# Fitting a nanobody to a NifU family Fe-S cluster assembly protein

A phenylalanine sits on a helix at one side of this binding site, offering a broad, greasy ring to any binder that approaches. It belongs to a bacterial SUF system NifU family protein, which helps assemble iron-sulfur clusters. The binder was a 125-residue nanobody. None of these designs was made or tested, so all structures and outcomes are computed predictions.

Target sequence: MDKLQGGSFGGVDDLYREVILDHFKSPHNKGKLKNANTHSEGVNPLCGDQISVMLLIENDSIKEVKFEGHGCAISQSAASMMTDVIKGRLIKDVKELSATFKKIFGIEDPEYTTTAPLDEIGDAVALEGVRKYPVRIKCALLSWNTLLESIKNHEKKEGSL

Starting nanobody: QVQLVESGGGSVQAGGSLRLSCAASGSTSSIFLYGWFRQAPGKEREGVAALYTENGGTYYANSVKGRFTVSLDNAKNTVYLQMNSLKPEDTALYYCAATDDIYALRFLPEDYDYWGQGTQVTVSA

In silico complex, binder last:
């Protein structure tokens, strides 16, 4: 998979651009979630991009997800793509998916394994071109890091109660 | 290829208003992001306002929030910067910039491909 990590393909770059722009213009699952039982907010201090992730977690799975936010095409499209990937999944699997997503940028997650296959991150593979711009990788990770924080908030509440 | 021409600069007393215009010509349908930047003498060029063409999203530096408004007239391919409640600190050469790069960071001048020549704004106390 070095080709996907290492570069752009001519026709593939055009397709990935369109996928990113579609999610930026018409984001999936954007809005408020009234029945959320956990949430978190993330901000990229470099550019001021902001993502809020709201989840309804039941029986260790993500039943519903919404996000709000504003920012660049990368952070907002990544959030939209993420919500498509994680809806209905077990928290355990979502954590593995986050590690698989980070790996397209050459990042090894120190906490979670990368056992999830690359094809399970869906449209988010379109963001692989961001790896050429190390400063912008933070934009791509903002939504996933915010998601993981919202899950940790939920796990802390479960452990305290 | 895109050309950008700014206009509307001038001198005004503190508390006044100006509207800058940036007429875009050439391959304007590909433009993804417009930015307004400013540079005071001896200072680094800094981002002021930005507009994403795909979703109409607008963004502002903290120093100008609530006072400046960026807008786009697609029919005229012209970007505007409405500047209200001007302060002497707003004195600078103002540049319009554009890019078709979806990876561009909105307030990083290095990420913009096309630049105007600039228009001077002077705000006296």
């Amino acid at each position: 998979m070095d080709k996907l990590q290492g570069g752009s393909f001519g026709g593939v770059d055009d397709l990935y651009r369109e996928v990113i722009l579609d999610h930026f213009k018409s984001p999936h699952n954007k809005g408020k979630l009234k029945n959320a039982n956990t949430h978190s907010e993330g901000v990229n201090p470099l550019c001021g991009d902001q993502i809020s992730v709201m989840l309804l977690i039941e029986n260790d799975s993500i039943k519903e997800v919404k996000f709000e936010g504003h920012g660049c095409a990368i952070s907002q499209s990544a959030a939209s793509m993420m919500t498509d990937v994680i809806k209905g999944r077990l928290i355990k699997d979502v954590k593995e998916l986050s590690a698989t997503f980070k790996k397209i940028f050459g990042i090894e997650d120190p906490e979670y394994t990368t056992t999830a296959p690359l094809d399970e991150i869906g449209d988010a593979v379109a963001l692989e071109g961001v790896r050429k711009y190390p400063v912008r990788i933070k934009c791509a990770l903002l939504s996933w890091n915010t998601l993981l924080e919202s899950i940790k908030n939920h796990e802390k509440k479960e452990g305290s109660l | 290829q895109v050309q950008l021409v700014e206009s509307g600069g001038g001198s005004v007393q503190a508390g006044g208003s100006l509207r800058l215009s940036c007429a875009a010509s050439g391959s304007t349908s590909s433009i993804f992001l417009y930015g307004w930047f400013r540079q005071a003498p001896g200072k680094e060029r800094e981002g002021v306002a930005a507009l994403y063409t795909e979703n109409g999203g607008t963004y502002y530096a903290n120093s100008v929030k609530g006072r400046f408004t960026v807008s786009l007239d697609n029919a005229k391919n012209t970007v505007y910067l409405q500047m209200n409640s001007l302060k002497p600190e707003d004195t600078a050469l103002y540049y319009c910039a554009a890019t078709d790069d979806i990876y561009a960071l909105r307030f990083l001048p290095e990420d913009y491909d096309y630049w105007g020549q600039g228009t001077q704004v002077t705000v006296s106390a």

Numbering is sequential along each chain, with no antibody scheme applied. That phenylalanine is target F24, which lay with L21 against the binder's CDR1 and CDR2. CDR2 also reached the target's H70 to C72 stretch, while CDR3 spanned target R17, a patch around V130, R136, and the C47 to D49 segment.

## Trial 1: R106->Q

Predicted binding after R106->Q was on par with that of the starting design. In CDR3, R106 had formed a salt bridge with target D49 and a hydrogen bond to the C47 backbone. Neutral glutamine gave up both and rested against target C72. Binder D101 gained a salt bridge with target R136, which may have compensated. The starting design stayed in place.

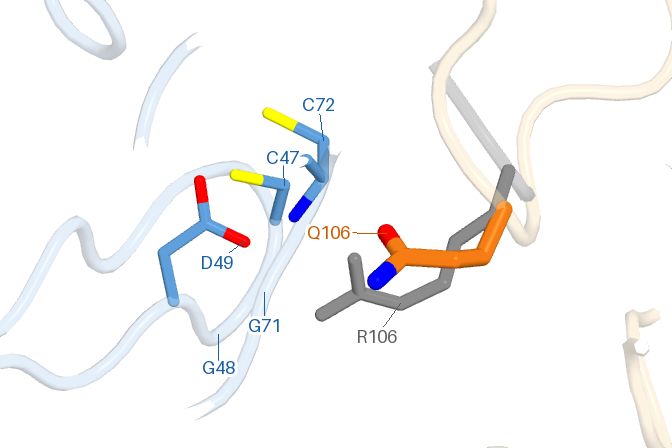
R106->Q near target C47, D49 and C72, with the old side chain gray, the new one orange and target residues blue. Throughout, dashed lines are the polar contacts of just the one model drawn; only those that persist from model to model count as bonds in the text.

## Trial 2: Y103->S/D111->I

Y103->S/D111->I was predicted to leave the nanobody a far poorer binder. In CDR3, Y103 had lain against target I74, G129, V130, Y133 and R136, and D111 had paired with the charge of R136. The variant could not be placed reliably on the target. Removing a large ring and a salt bridge could each be costly, and both substitutions were dropped.

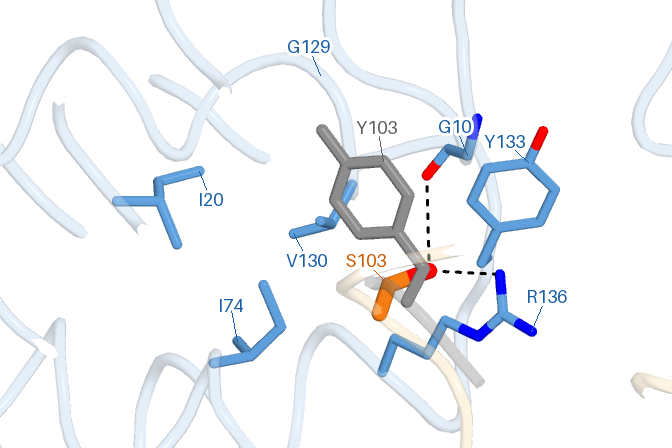
Y103->S with target I74, G129, V130, Y133 and R136.

## Trial 3: E54->D/Y59->M

The E54->D/Y59->M variant was modelled as weaker than the best design so far, and was set aside. In CDR2, E54 had leaned on target L21 and F24, whereas the shorter aspartate only grazed L21 and K25. Methionine kept Y59's contact with target H70 and G71 but could not make its hydrogen bond to the G71 backbone. Binder Y52 also lost touch with target C72.

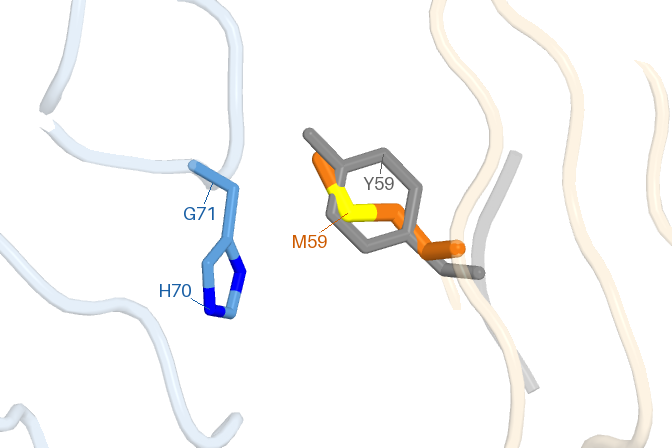
Y59->M beside target H70 and G71.

## Trial 4: Y52->F/N55->S

The computed binding call for Y52->F/N55->S was a large loss. Both CDR2 residues had touched target F24, and Y52 also reached C72. Removing a hydroxyl and shortening a side chain look like mild changes, yet no dependable binding arrangement emerged. The contacts do not explain so large an effect, and neither substitution was kept.

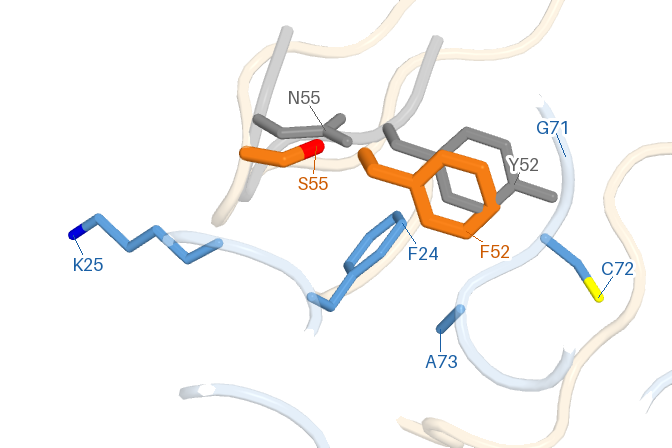
Y52->F/N55->S near target F24, C72 and A73.

## Trial 5: E54->D/Y103->F

With E54->D/Y103->F, predicted binding was about level with the best design so far, which stayed unchanged. D54 again made only glancing contact. F103 kept the tyrosine's target neighbors and its backbone hydrogen bond to R136, and added I20, suggesting that the hydroxyl was dispensable. Since D54 was tolerated here, Y59->M became the likelier cause of the loss in trial 3.

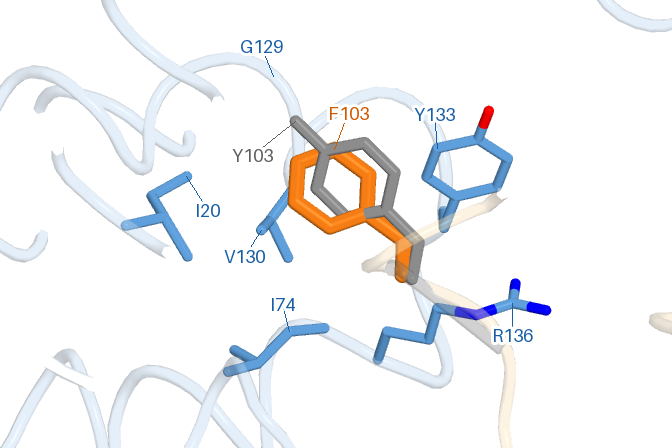
Y103->F among target I20, I74, V130, Y133 and R136.

## Trial 6: S30->G/I102->V

S30->G/I102->V was expected to leave binding essentially unchanged. In CDR1, S30 had only brushed target R17, while glycine hydrogen-bonded to it through its backbone. In CDR3, the smaller valine preserved I102's contacts with target R17, I20 and L21, so either branched side chain seemed to suit that surface. Nearby gains and losses apparently balanced, and the pair was not carried forward.

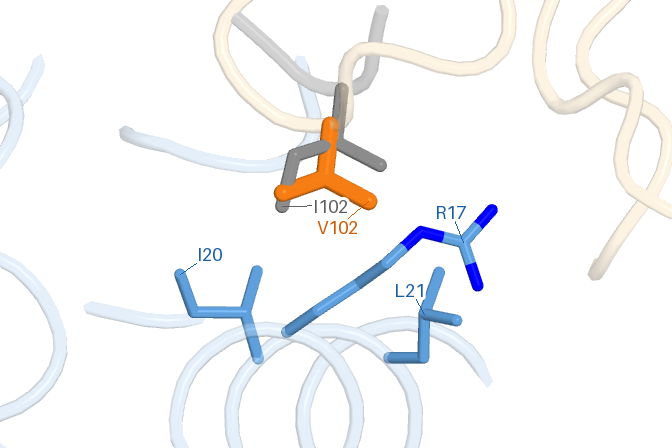
I102->V against target R17, I20 and L21.

## Trial 7: Y52->Q/L105->R

The Y52->Q/L105->R variant came out far weaker in the prediction, with no trustworthy placement on the target. Glutamine removed the CDR2 ring that had met target F24 and C72. In CDR3, arginine replaced a leucine lying against target R136, potentially bringing like charges together. Either could have hurt, and both were discarded.

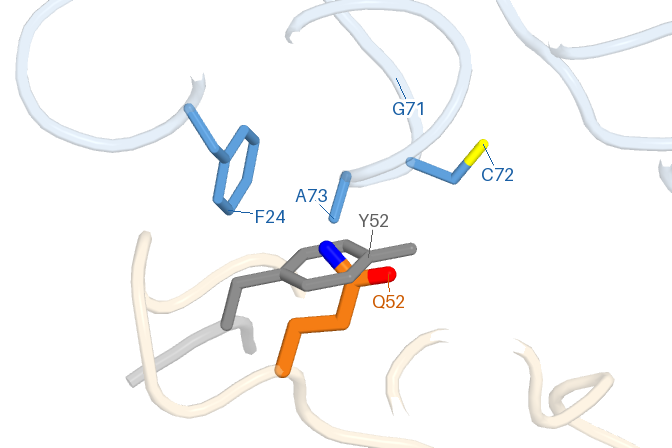
Y52->Q near target F24, G71, C72 and A73.

## Trial 8: Y103->R

For Y103->R, the predicted result was a loss. Arginine kept the backbone hydrogen bond to target R136 and still touched V130 and Y133, but let go of I74 and G129. A flexible, charged chain probably covers this largely nonpolar patch less well than a ring, especially beside another arginine. Y103 stayed.

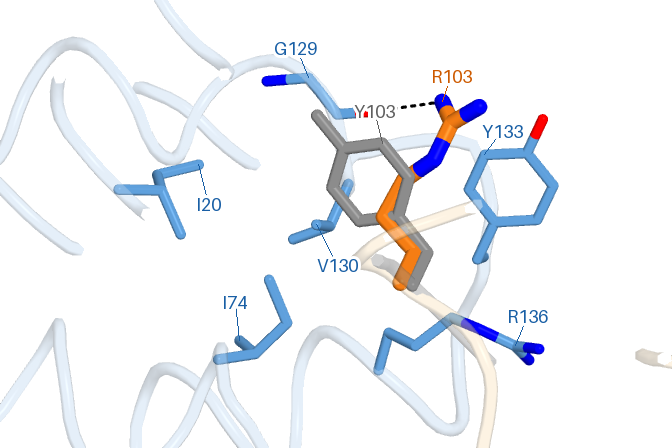
Y103->R with target I74, G129, V130, Y133 and R136.

## Trial 9: F32->D/L105->Y

Modelled binding after F32->D/L105->Y was far worse than that of the best design so far. In CDR1, F32 had nestled against target L21, F24 and A73, an unwelcoming place for aspartate's charge. Tyrosine added bulk where L105 had met target R136. The complex was too uncertain to show which mattered more, and the pair was dropped.

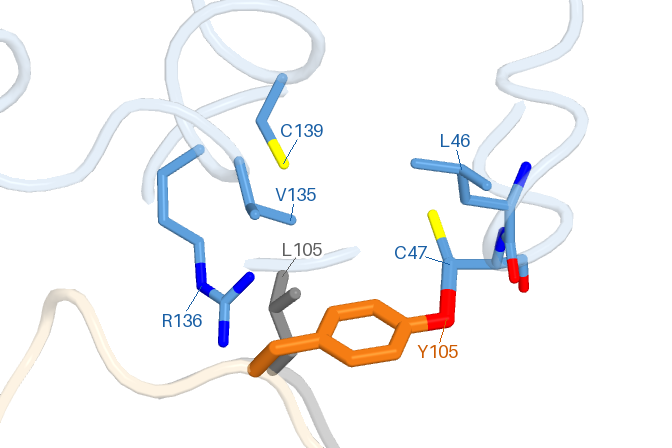
L105->Y near target C47, V135, R136 and C139.

## Trial 10: F32->L/D100->S

F32->L/D100->S was predicted to make the nanobody a better binder, and it became the best design so far. Leucine stayed against target F24 but gave up the ring's contacts with L21 and A73. In CDR3, S100 kept D100's hydrogen bond to target R17, which came from the backbone and needed no acidic side chain. The contacts do not explain the gain, and neither substitution can be credited alone.

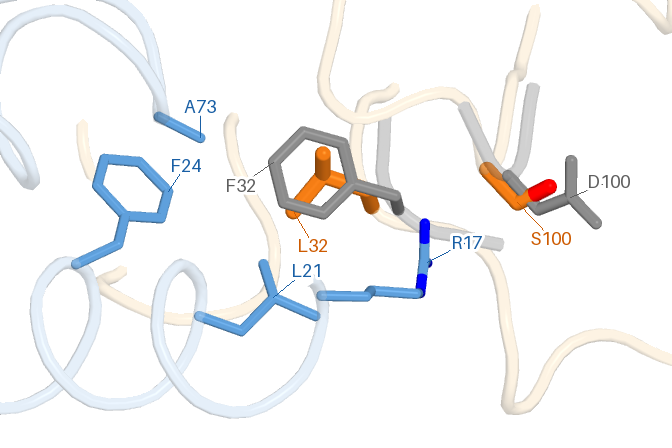
F32->L/D100->S with target R17, L21, F24 and A73.

## Trial 11: Y52->I/Y59->F

Built on that new design, Y52->I/Y59->F was computed to be the much weaker binder, and its position on the target was unresolved. Isoleucine removed the ring beside target F24 and C72. Phenylalanine lacked the hydroxyl with which Y59 could bond to the target's G71 backbone. CDR2 may have lost two supports at once, and both tyrosines were retained.

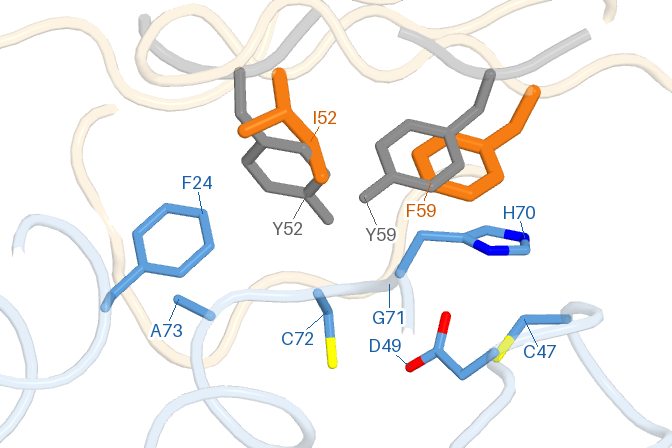
Y52->I/Y59->F near target F24, H70, G71 and C72.

## Trial 12: Y52->W

The predicted binding call for Y52->W was a gain. Tryptophan kept the tyrosine's contacts with target F24 and C72 and extended to A73. Binder L105 also reached target C72, although I102 slipped away from I20. The larger ring probably filled the space between the F24 helix and the C72 loop more completely. W52 joined L32 and S100 in the best design so far.

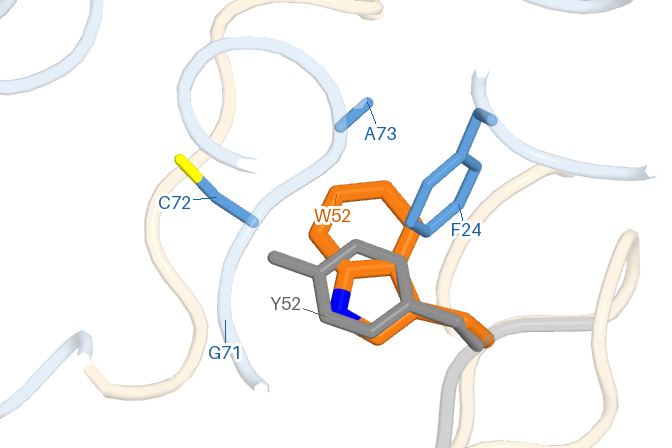
Y52->W among target F24, C72 and A73.

## Trial 13: Y103->T/F107->Y

After Y103->T/F107->Y, predicted binding fell far below the best design so far. Threonine still touched target I74 and V130 and hydrogen-bonded to R136, but lost G129 and Y133. In CDR3, F107 had made no consistent contact, whereas tyrosine met target C47. The whole nanobody shifted, separating its W52 from target C72 and its E54 from F24. New salt bridges apparently did not compensate, and the pair was dropped.

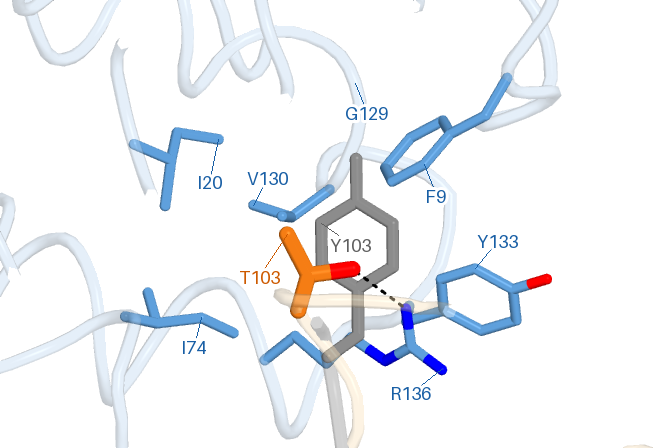
Y103->T with target I74, G129, V130, Y133 and R136.

## Trial 14: Y103->T

On its own, Y103->T was also expected to give a poorer binder, and was not kept. Threonine held on to target R136, including the backbone hydrogen bond, but abandoned I74, G129, V130 and Y133. It was probably too small to span the patch. The loss was milder than in trial 13, suggesting that F107->Y had added to the damage there.

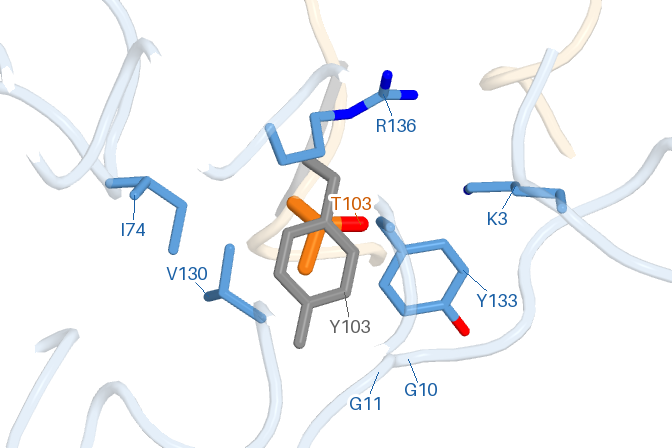
Y103->T near target I74, V130, Y133 and R136.

## Trial 15: Y59->K/R106->Y

The Y59->K/R106->Y variant was the weaker binder in the model. Here the two positions roughly exchanged partners. K59 left target H70 and G71 to bond with the C47 backbone, while Y106 gave up C47 and the D49 salt bridge to bond with the G71 and C72 backbones. Since losing that bridge was tolerated in trial 1, removing Y59 may have mattered more. Neither substitution was adopted.

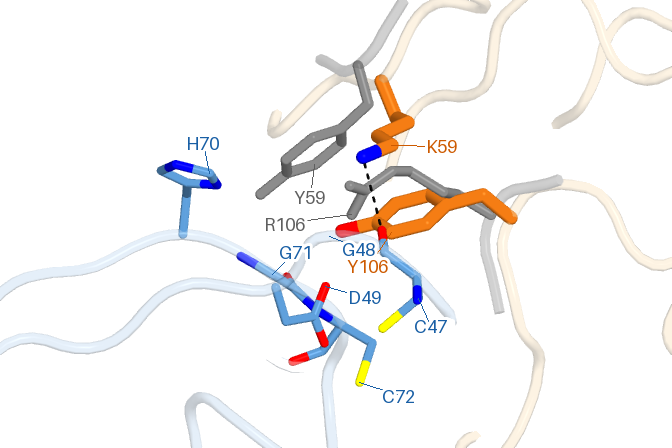
Y59->K/R106->Y with target C47, D49, H70, G71 and C72.

## Trial 16: R106->S/L108->T

R106->S/L108->T registered as a predicted loss and was set aside. Serine only skimmed target C47 and did not reach D49. Nearby in CDR3, threonine lost L108's faint contact with target R136. CDR2 contacts changed too, with W52 leaving target A73, N55 leaving F24, and Y59 trading H70 for C47 and G48. Unlike glutamine, serine may be too short for position 106, though L108->T could share the blame.

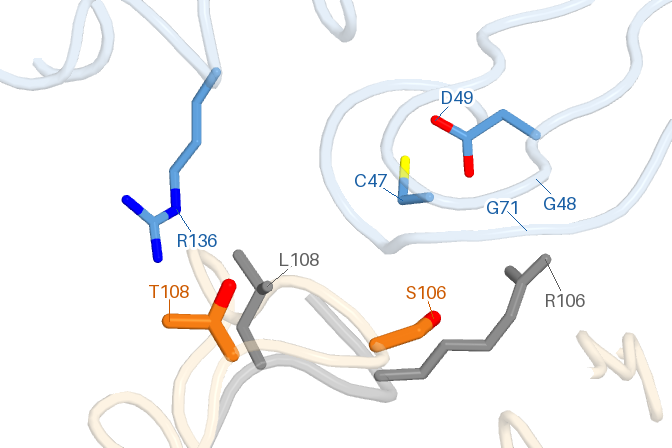
R106->S/L108->T near target C47, D49 and R136.

## Trial 17: L32->I/E54->V

Predicted binding after L32->I/E54->V was better than that of the best design so far, and both were kept. L32 had by now settled against target L21, and isoleucine held that contact. Valine met target F24 as glutamate had, plausibly suiting the ring better without a charge. Binder N55 gained a hydrogen bond to the F24 backbone, and I102 regained target I20. The individual contributions were not separated.

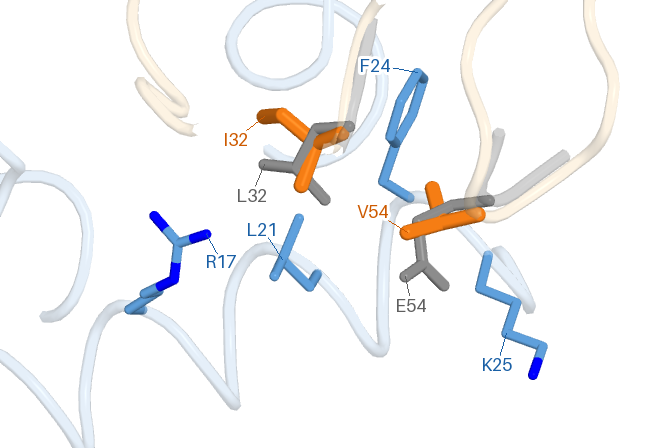
L32->I/E54->V with target R17, L21, F24 and K25.

## What this target wants from a binder

The best design overall carried F32->I/Y52->W/E54->V/D100->S. It was predicted to bind far better than the start, with a confidently modelled interface.

Final nanobody: QVQLVESGGGSVQAGGSLRLSCAASGSTSSIILYGWFRQAPGKEREGVAALWTVNGGTYYANSVKGRFTVSLDNAKNTVYLQMNSLKPEDTALYYCAATSDIYALRFLPEDYDYWGQGTQVTVSA

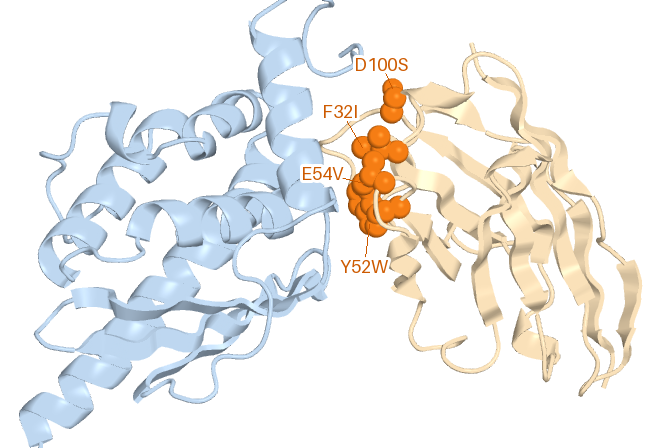
The final complex, with the target pale blue, the binder pale orange and side chains that differ from the start as orange spheres.

The predictions favor two aromatic anchors on the binder. Position 52 did best with tryptophan against target F24, C72 and A73, the only gain traced to a single substitution. Position 103 suited tyrosine or phenylalanine over target I74, G129, V130 and Y133, while arginine and threonine each weakened predicted binding.

Along the target's R17 to F24 helix, the predictions favor moderately sized nonpolar side chains: isoleucine or leucine at binder position 32, valine at 54, and isoleucine or valine at 102. Position 100 bonded through its backbone, and serine sufficed. Y59 appears worth keeping for its hydrogen bond to target G71, as do N55 beside F24 and L105 and D111 beside R136, although these were only changed in pairs. Position 106 accepted arginine or glutamine.

The predictions argue against replacing either anchor with a small side chain and, more tentatively, against an acid at binder position 32 or a positive charge next to target R136.